A surface that mixes acidic side chains with tryptophans poses a double problem for a binder, which must cover nonpolar groups while making up for the water it strips from charged ones. The site considered here, on an N-acetyltransferase domain-containing protein, is such a surface, built mostly from helices and loops. The binder is a nanobody.

Target sequence: MSWLPDDFVHPVSVPVPGTSLRLRPIREADTALDYPAVMGSRERLWEIFGPAWAWPGETMTYEEDRIDLLRHEKEIAAHQSFNYALLDQEETALFGCVYIDPPERTGSDGEISWWVVDDLAGGEVERALDAFVPQWIAADWPFQRPRYLGRDITWQDWLALPRATP

Starting nanobody: QVQLQESGGGLVQAGGSLRLSCAASGFYFRAYASGWYRQAPGKEREFVAWILNSGSTYYADSVKGRFTISRDNAKNTVYLQMNSLKPEDTAVYYCARGGILRGEDNIYWGQGTQVTVSS

A model of the two together, with the target as the first chain:
Amino acid sequence: MSWLPDDFVHPVSVPVPGTSLRLRPIREADTALDYPAVMGSRERLWEIFGPAWAWPGETMTYEEDRIDLLRHEKEIAAHQSFNYALLDQEETALFGCVYIDPPERTGSDGEISWWVVDDLAGGEVERALDAFVPQWIAADWPFQRPRYLGRDITWQDWLALPRATP
Amino acid sequence: QVQLQESGGGLVQAGGSLRLSCAASGFYFRAYASGWYRQAPGKEREFVAWILNSGSTYYADSVKGRFTISRDNAKNTVYLQMNSLKPEDTAVYYCARGGILRGEDNIYWGQGTQVTVSS
Repeated sequence: MSWLPDDFVHPVSVPVPGTSLRLRPIREADTALDYPAVMGSRERLWEIFGPAWAWPGETMTYEEDRIDLLRHEKEIAAHQSFNYALLDQEETALFGCVYIDPPERTGSDGEISWWVVDDLAGGEVERALDAFVPQWIAADWPFQRPRYLGRDITWQDWLALPRATP
Repeated sequence: QVQLQESGGGLVQAGGSLRLSCAASGFYFRAYASGWYRQAPGKEREFVAWILNSGSTYYADSVKGRFTISRDNAKNTVYLQMNSLKPEDTAVYYCARGGILRGEDNIYWGQGTQVTVSS
């Protein structure tokens, strides 16, 4: 059974207010943008996601990232999970991702997390994204109890929650 | 197929030490992060430690300074040295290997080994 309504249409182009950036669903073809963004920020991303996801690995290859993005693209098309790339208008660089996932833990109906590249961490773009994502989720997504991982709950506390029953 | 086999669990007095081992097979061990998680009765599995193939280590706050993760690539083995053990360290300890994809469901798990710390 789908965790989203059968008639749900996911957003495909989402400007981030207060920035020159926009969000759109990631594609396999974005690997040339995603790989340097992830690996260029690898240590900080591991501190965020490593305990939960064991990602990004030190030896992650371009091909492994491509396989991951192909999986994301297929899952987005099937409404199984979502990965939104944060891009400049000309799509010359990827600056981060927003993930929207079905709940793995009880007490929510959608689990949302995001990151920006090291150059933007702690800066104006990250603050704009932090403010925008909850507003965007509330406006365009059907969740009644969204959970913002690393924001309204720490990753460590999330890992300790009871698992959602399938 | 990925296989992870833990050993070295047992009963130990509070303040004591144990060393856990995890023998890995069925994959190129050197290319992956290795780690340990634990699950206490009535609780969900929680993070303990990761060691990357570079040797960089990450620990849960509850075990920092008491536990040390290490790896031996020649033996395809990851270790957890547990010192100054407390009753709250009682759990089944699981060896873990990182996956290649984002998301929790991509971590591979061993069968687990019981550690019991008596007061």

All structures and outcomes below are computed, and none rests on a measurement. Each mutant is made from the best design so far, called the baseline, and compared with it. Numbering is sequential along each chain and follows no antibody scheme. Target residues are labelled as such, and all others belong to the binder.

## Mutant 1: L101I, R102N, E104Q

These mutations lie in CDR3. L101 rests against target I67 and D68, while R102 forms salt bridges with target D34, D65 and D68 and contacts target W53, W55 and Y99. Binder E104 pairs with target R105 and R163 but sits near the like-charged target E104.

Together, the mutations likely make the nanobody a looser binder than the baseline. No reliable bound arrangement emerges. Loss of the arginine's charge is a plausible cause, although the effects cannot be separated.

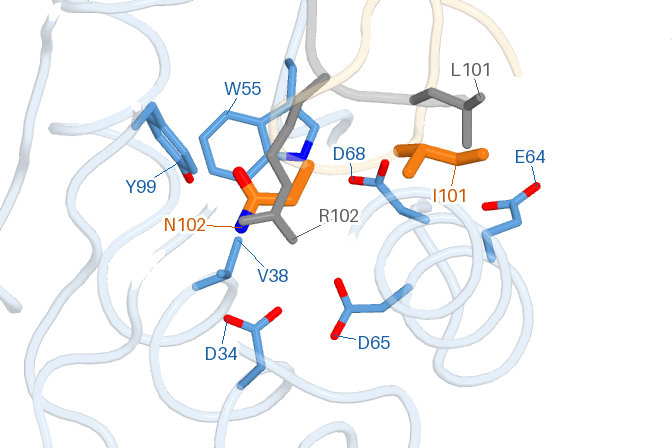
R102N and L101I overlaid on the earlier pose near target D34, D65 and D68, with old side chains gray, new ones orange and target residues blue. The close-ups each come from a single predicted structure, whose polar contacts are dashed; some don't hold up in repeat predictions, and the text doesn't count them.

## Mutant 2: G103M

G103M adds a long side chain to a CDR3 glycine that only grazes target W53. Modeling suggests that the binder loses affinity. Its placement becomes uncertain, perhaps because methionine lacks room or the loop needs glycine's backbone freedom.

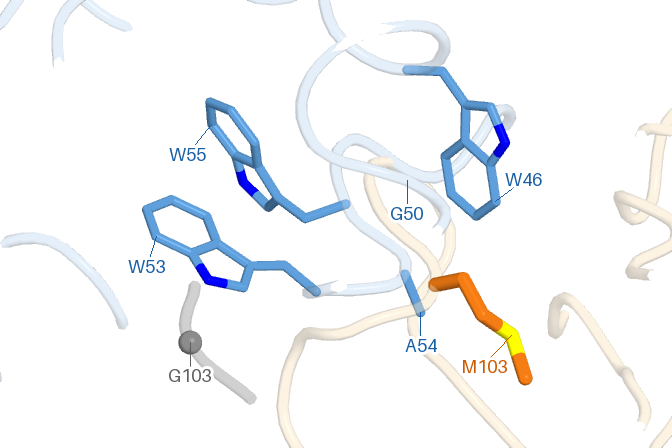
G103M overlaid on the earlier pose, with target W53, A54 and W55.

## Mutant 3: L101P

L101P replaces the leucine lying against target I67 and D68. Engineered into the baseline, the mutation is predicted to loosen binding. The new contacts cannot be assigned, but proline restricts the backbone and may distort the loop just ahead of R102.

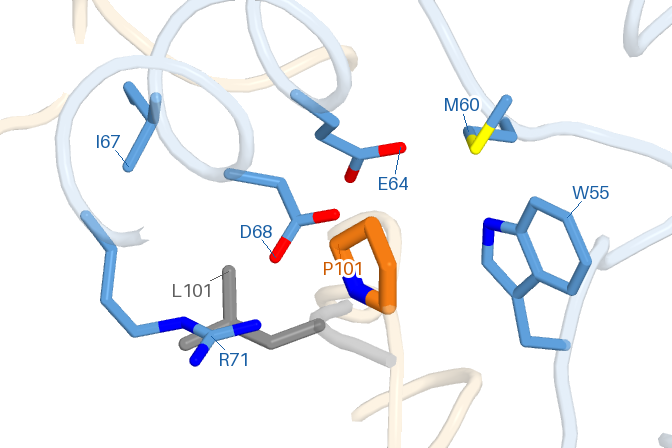
L101P beside target I67, D68 and R71.

## Mutant 4: S54N

S54N enlarges a CDR2 serine that hydrogen-bonds to target E58 through both backbone and side chain. The variant is predicted to be affinity-lowering, and it yields no dependable complex. Asparagine can also donate hydrogen bonds, so its greater reach may be the difficulty.

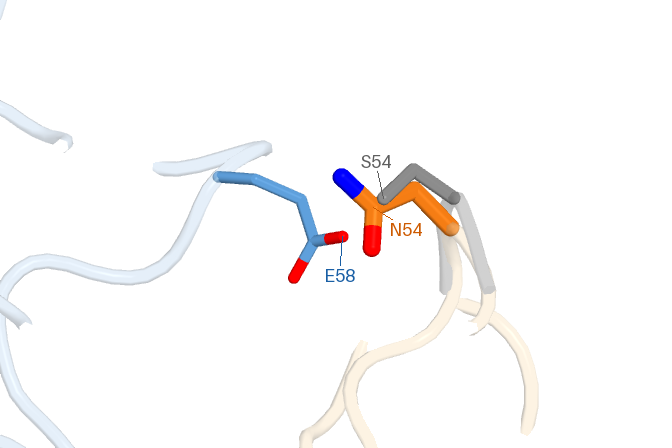
S54N beside target E58.

## Mutant 5: I100F

I100F places an aromatic ring in CDR3, where isoleucine touches target E64. With it in place, the binder is predicted to outperform the baseline. F100 keeps that contact and also reaches target G57, T59 and M60, suggesting that the broad ring covers a stretch of loop that isoleucine leaves open. I100F is carried forward.

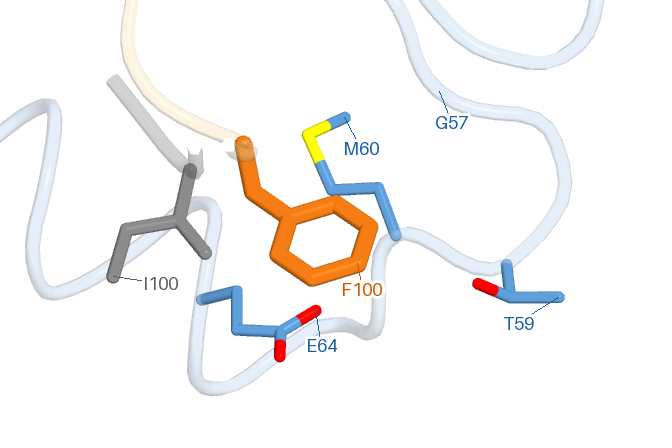
I100F with target G57, T59, M60 and E64.

## Mutant 6: S54Y

S54Y puts a bulky phenol in place of the serine bonded to target E58. For this variant, computed affinity declines sharply, and the binding mode is unresolved. Taken with S54N, the result suggests that this position needs a small side chain.

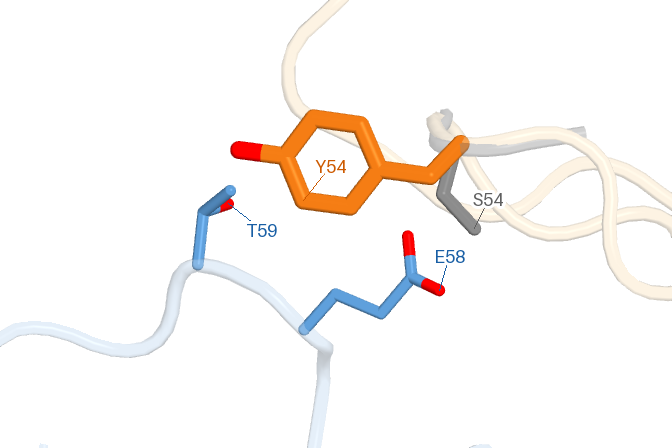
S54Y beside target E58 and T59.

## Mutant 7: F100S, R102D, D105K

F100S removes the ring covering target T59 and M60, R102D reverses the charge facing the target aspartates, and D105K reverses a negative charge near target E104. The combination likely makes a far looser binder. No trustworthy pose is obtained. Repulsion at position 102 and lost packing at 100 could outweigh any relief at 105, but no mutation is isolated.

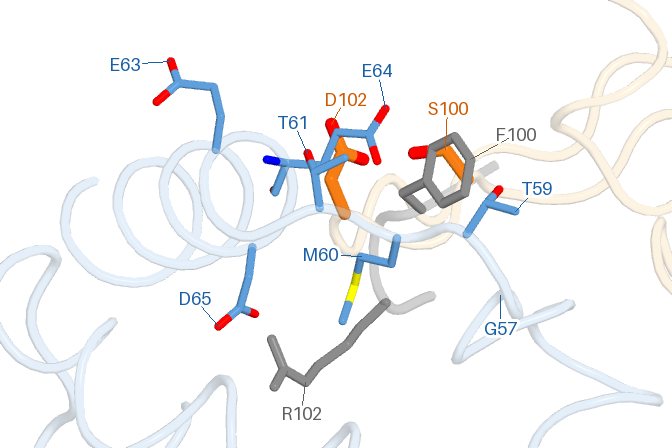
R102D and F100S overlaid on the earlier pose, with target M60, E64 and D65.

## Mutant 8: N53P

N53P alters a CDR2 asparagine that only brushes target E58 and T59. Modeling suggests that the binder gains a great deal of affinity. P53 sits against both residues, and framework E44 picks up a contact with target A160. The proline ring probably supplies a compact packing surface and may also steady the turn that presents S54. N53P joins I100F in the baseline.

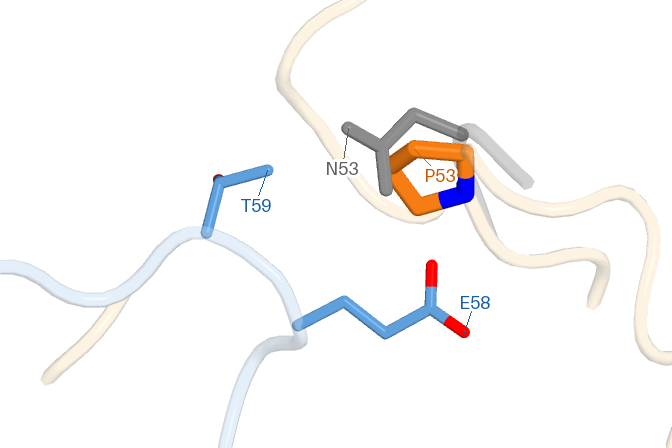
N53P beside target E58 and T59.

## Mutant 9: L101D

L101D introduces a carboxylate where leucine touches target D68. Built into the baseline, it is expected to leave binding about the same. D101 forms a salt bridge with target R71 and a hydrogen bond to target H72, but lies close to the like charge of target D68. Meanwhile, R102 gains a salt bridge with target D101 and loses those with target D34 and D65, along with its backbone hydrogen bond to target D68. Gains and losses appear to cancel, and the baseline keeps leucine.

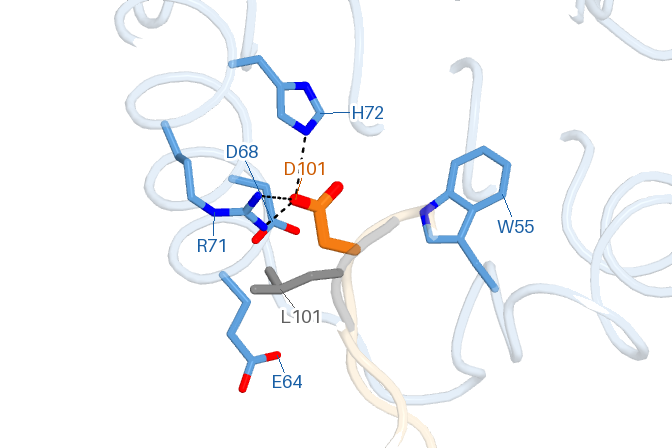
L101D with target D68, R71 and H72.

## Mutant 10: Y58D, R102K, E104R

Y58D removes a CDR2 ring lying on target W46 and E47. R102K changes the cation facing the target aspartates, and E104R reverses the charge paired with target R105 and R163. The variant is predicted to be strongly affinity-lowering.

D58 scarcely reaches target W46. K102 retains the aromatic contacts and backbone hydrogen bonds but lacks the salt bridges, while R104 trades its former partners for target D101 and P102. E44 also leaves target A160. Lysine may be a poor substitute for arginine's broad guanidinium group, although any of the mutations could contribute.

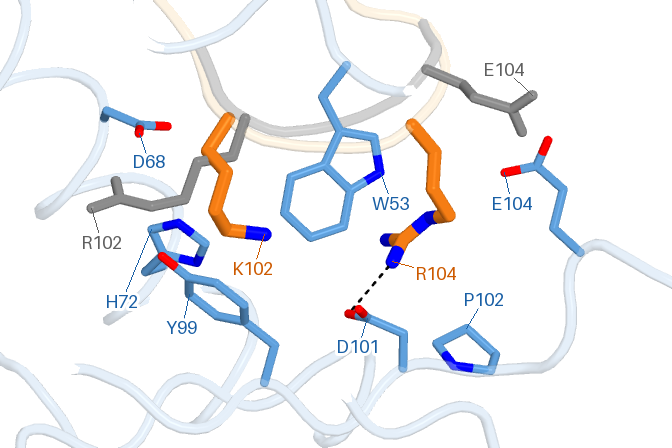
R102K and E104R with target W53, D68, Y99, D101 and P102.

## Mutant 11: R102N

R102N, now alone, replaces the arginine that bridges target D34, D65 and D68 and lies against target W53, W55, H72 and Y99. With it in place, predicted binding falls far below the baseline. The binder can no longer be placed with confidence. Short, neutral asparagine presumably neither fills this aromatic pocket nor balances its acidic groups.

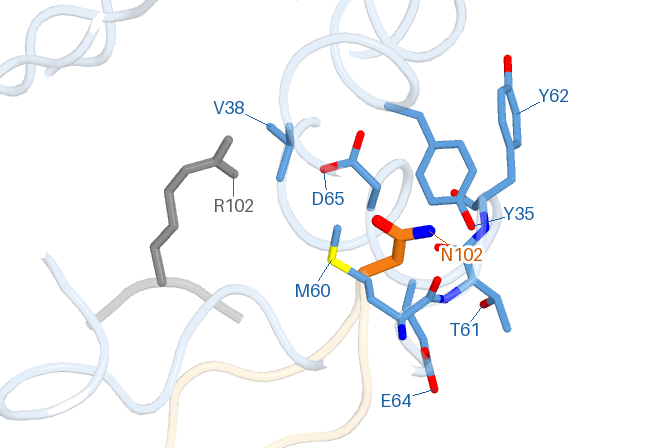
R102N overlaid on the earlier pose, with target V38, E64 and D65.

## Mutant 12: F100N

F100N substitutes a small amide for the ring against target T59, M60 and E64. For this variant, modeled affinity declines. N100 still touches target M60 and E64 and hydrogen-bonds to the latter, but loses target T59. The new bond apparently does not repay the lost nonpolar coverage.

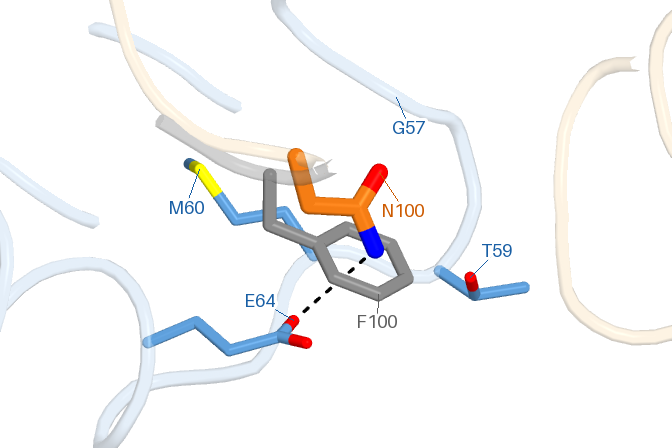
F100N with target T59, M60 and E64.

## Mutant 13: A33K

A33K lengthens and charges a CDR1 residue whose methyl group meets target W46. It likely makes the nanobody a much looser binder. The complex is poorly defined, and a reasonable inference is that lysine cannot fit against the tryptophan without crowding it or burying a charge.

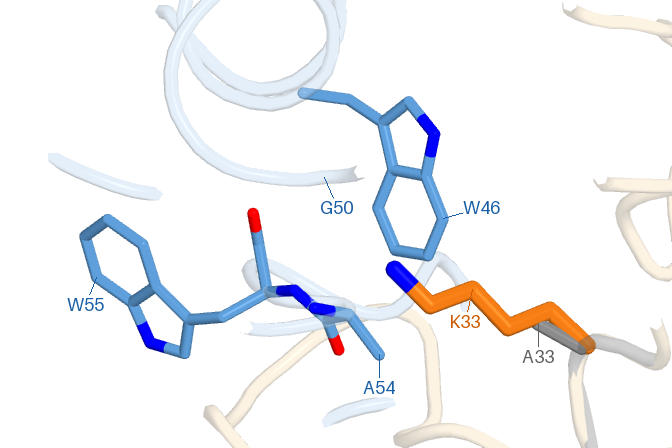
A33K overlaid on the earlier pose, with target W46, A54 and W55.

## Mutant 14: Y28T, A31N, E104S

In CDR1, Y28T alters a residue with no persistent target contact, and A31N one whose backbone bonds to target T59. E104S removes the glutamate that pairs with target R105 and R163 and touches target W158, but also lies near target E104. Modeling suggests that the binder gains affinity.

T28 remains uninvolved, and N31 keeps the backbone bond. S104 gives up the salt bridges and hydrogen-bonds to target E104, while N106 gains a bond to the backbone of target A54. Replacing repulsion with a hydrogen bond may explain the gain, but no single mutation can be credited. All three are carried forward.

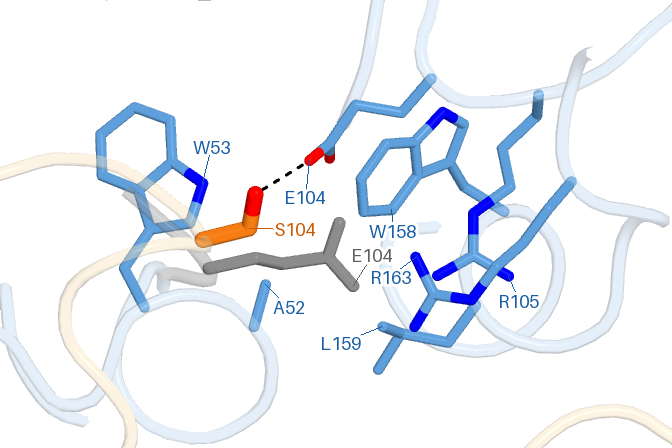
E104S with target E104, R105, W158 and R163.

## Mutant 15: F100Y, L101I, R102G

F100Y adds a hydroxyl to the ring on target T59, M60 and E64, L101I reshapes the residue touching target D68, and R102G deletes the side chain in the acidic, aromatic pocket. Introduced into the baseline, they are predicted to loosen binding greatly. No clear pose results. Given mutant 11, losing arginine could suffice, so little can be concluded about tyrosine or isoleucine.

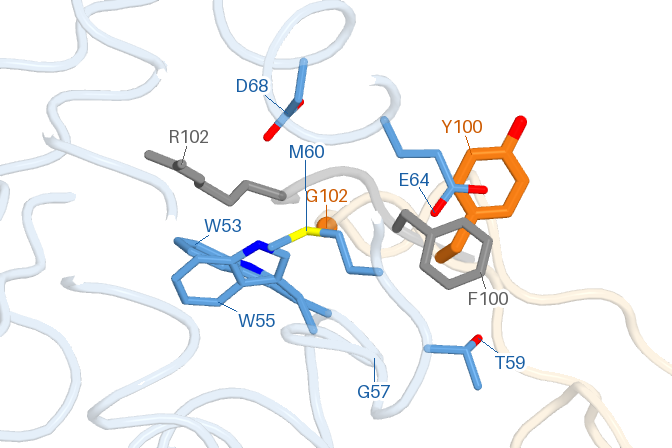
R102G and F100Y with target W53, W55, M60 and D68.

## Mutant 16: R102E, G103F, S104G

R102E reverses the charge facing the target aspartates, G103F adds bulk where glycine skims target W53, and S104G removes the hydroxyl bonded to target E104. The variant is computed to be strongly affinity-lowering, and its contacts are indeterminate. Charge repulsion and crowding would both agree with earlier mutants, though their shares are unknown.

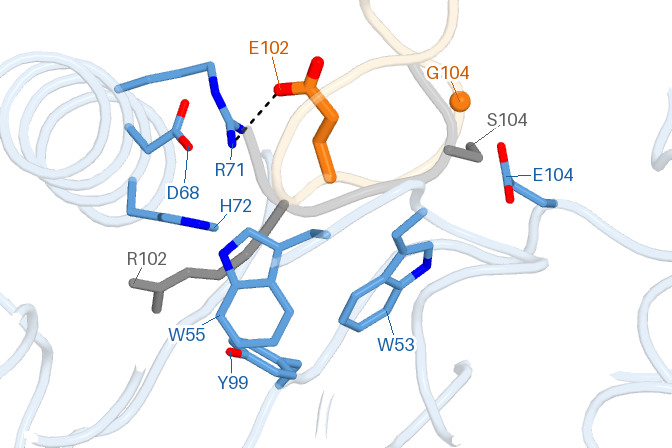
R102E and S104G with target W53, D68, Y99 and E104.

## Mutant 17: F100T

F100T puts a short, branched side chain in place of the ring spanning target T59, M60 and E64. With it, the binder is predicted to underperform the baseline. T100 touches only target E64, and N106 loses its hydrogen bonds to the backbone of target W53 and A54. As with isoleucine and asparagine, a smaller residue seems to cover too little of this patch.

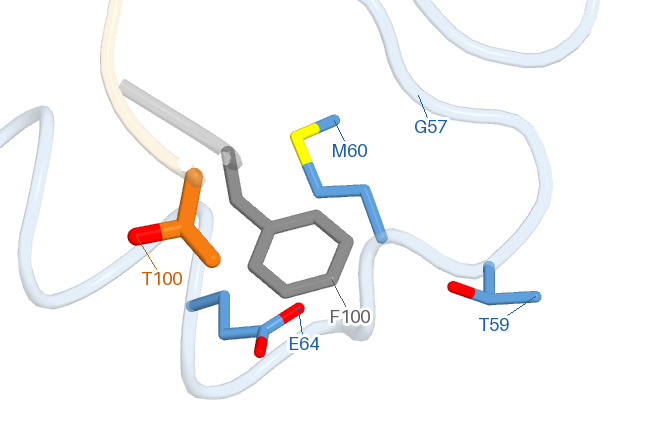
F100T with target T59, M60 and E64.

## The preferred design and its interface

The best design is mutant 14, which carries Y28T, A31N, N53P, I100F and E104S. It is predicted to bind far better than the starting nanobody, and its interface is modeled with confidence.

Final sequence: QVQLQESGGGLVQAGGSLRLSCAASGFTFRNYASGWYRQAPGKEREFVAWILPSGSTYYADSVKGRFTISRDNAKNTVYLQMNSLKPEDTAVYYCARGGFLRGSDNIYWGQGTQVTVSS

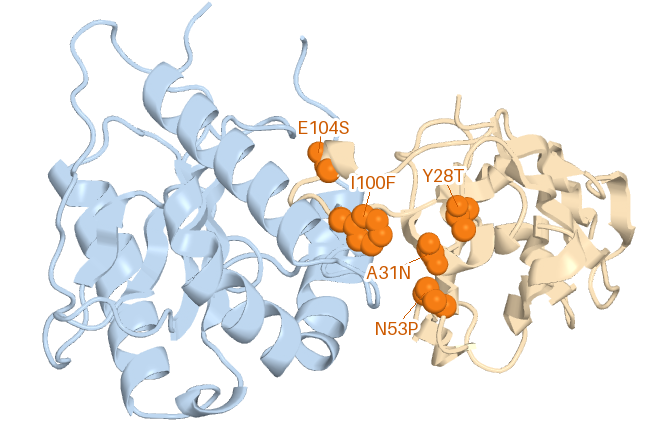
The whole final complex, with the target pale blue, the binder pale orange and side chains that differ from the start as orange spheres.

In CDR3, the predictions favor arginine at 102, where it meets both the target's aspartates and its aromatic rings, flanked by glycine at 103. Position 100 does best with phenylalanine over target T59, M60 and E64, whereas 101 accepts leucine or aspartate. Serine suits position 104 opposite target E104, although the evidence comes only from a combined mutant.

Elsewhere, they favor compact residues: proline at 53 and serine at 54 against target E58, and alanine at 33 against target W46. W50, L52 and Y58 also surround that tryptophan, while framework Y37 and F47 meet target P51 and binder E44 pairs with target R163. None of these supporting positions is tested alone.

The predictions argue against replacing R102, putting proline at 101, shrinking F100, or adding bulk at 33, 54 or 103.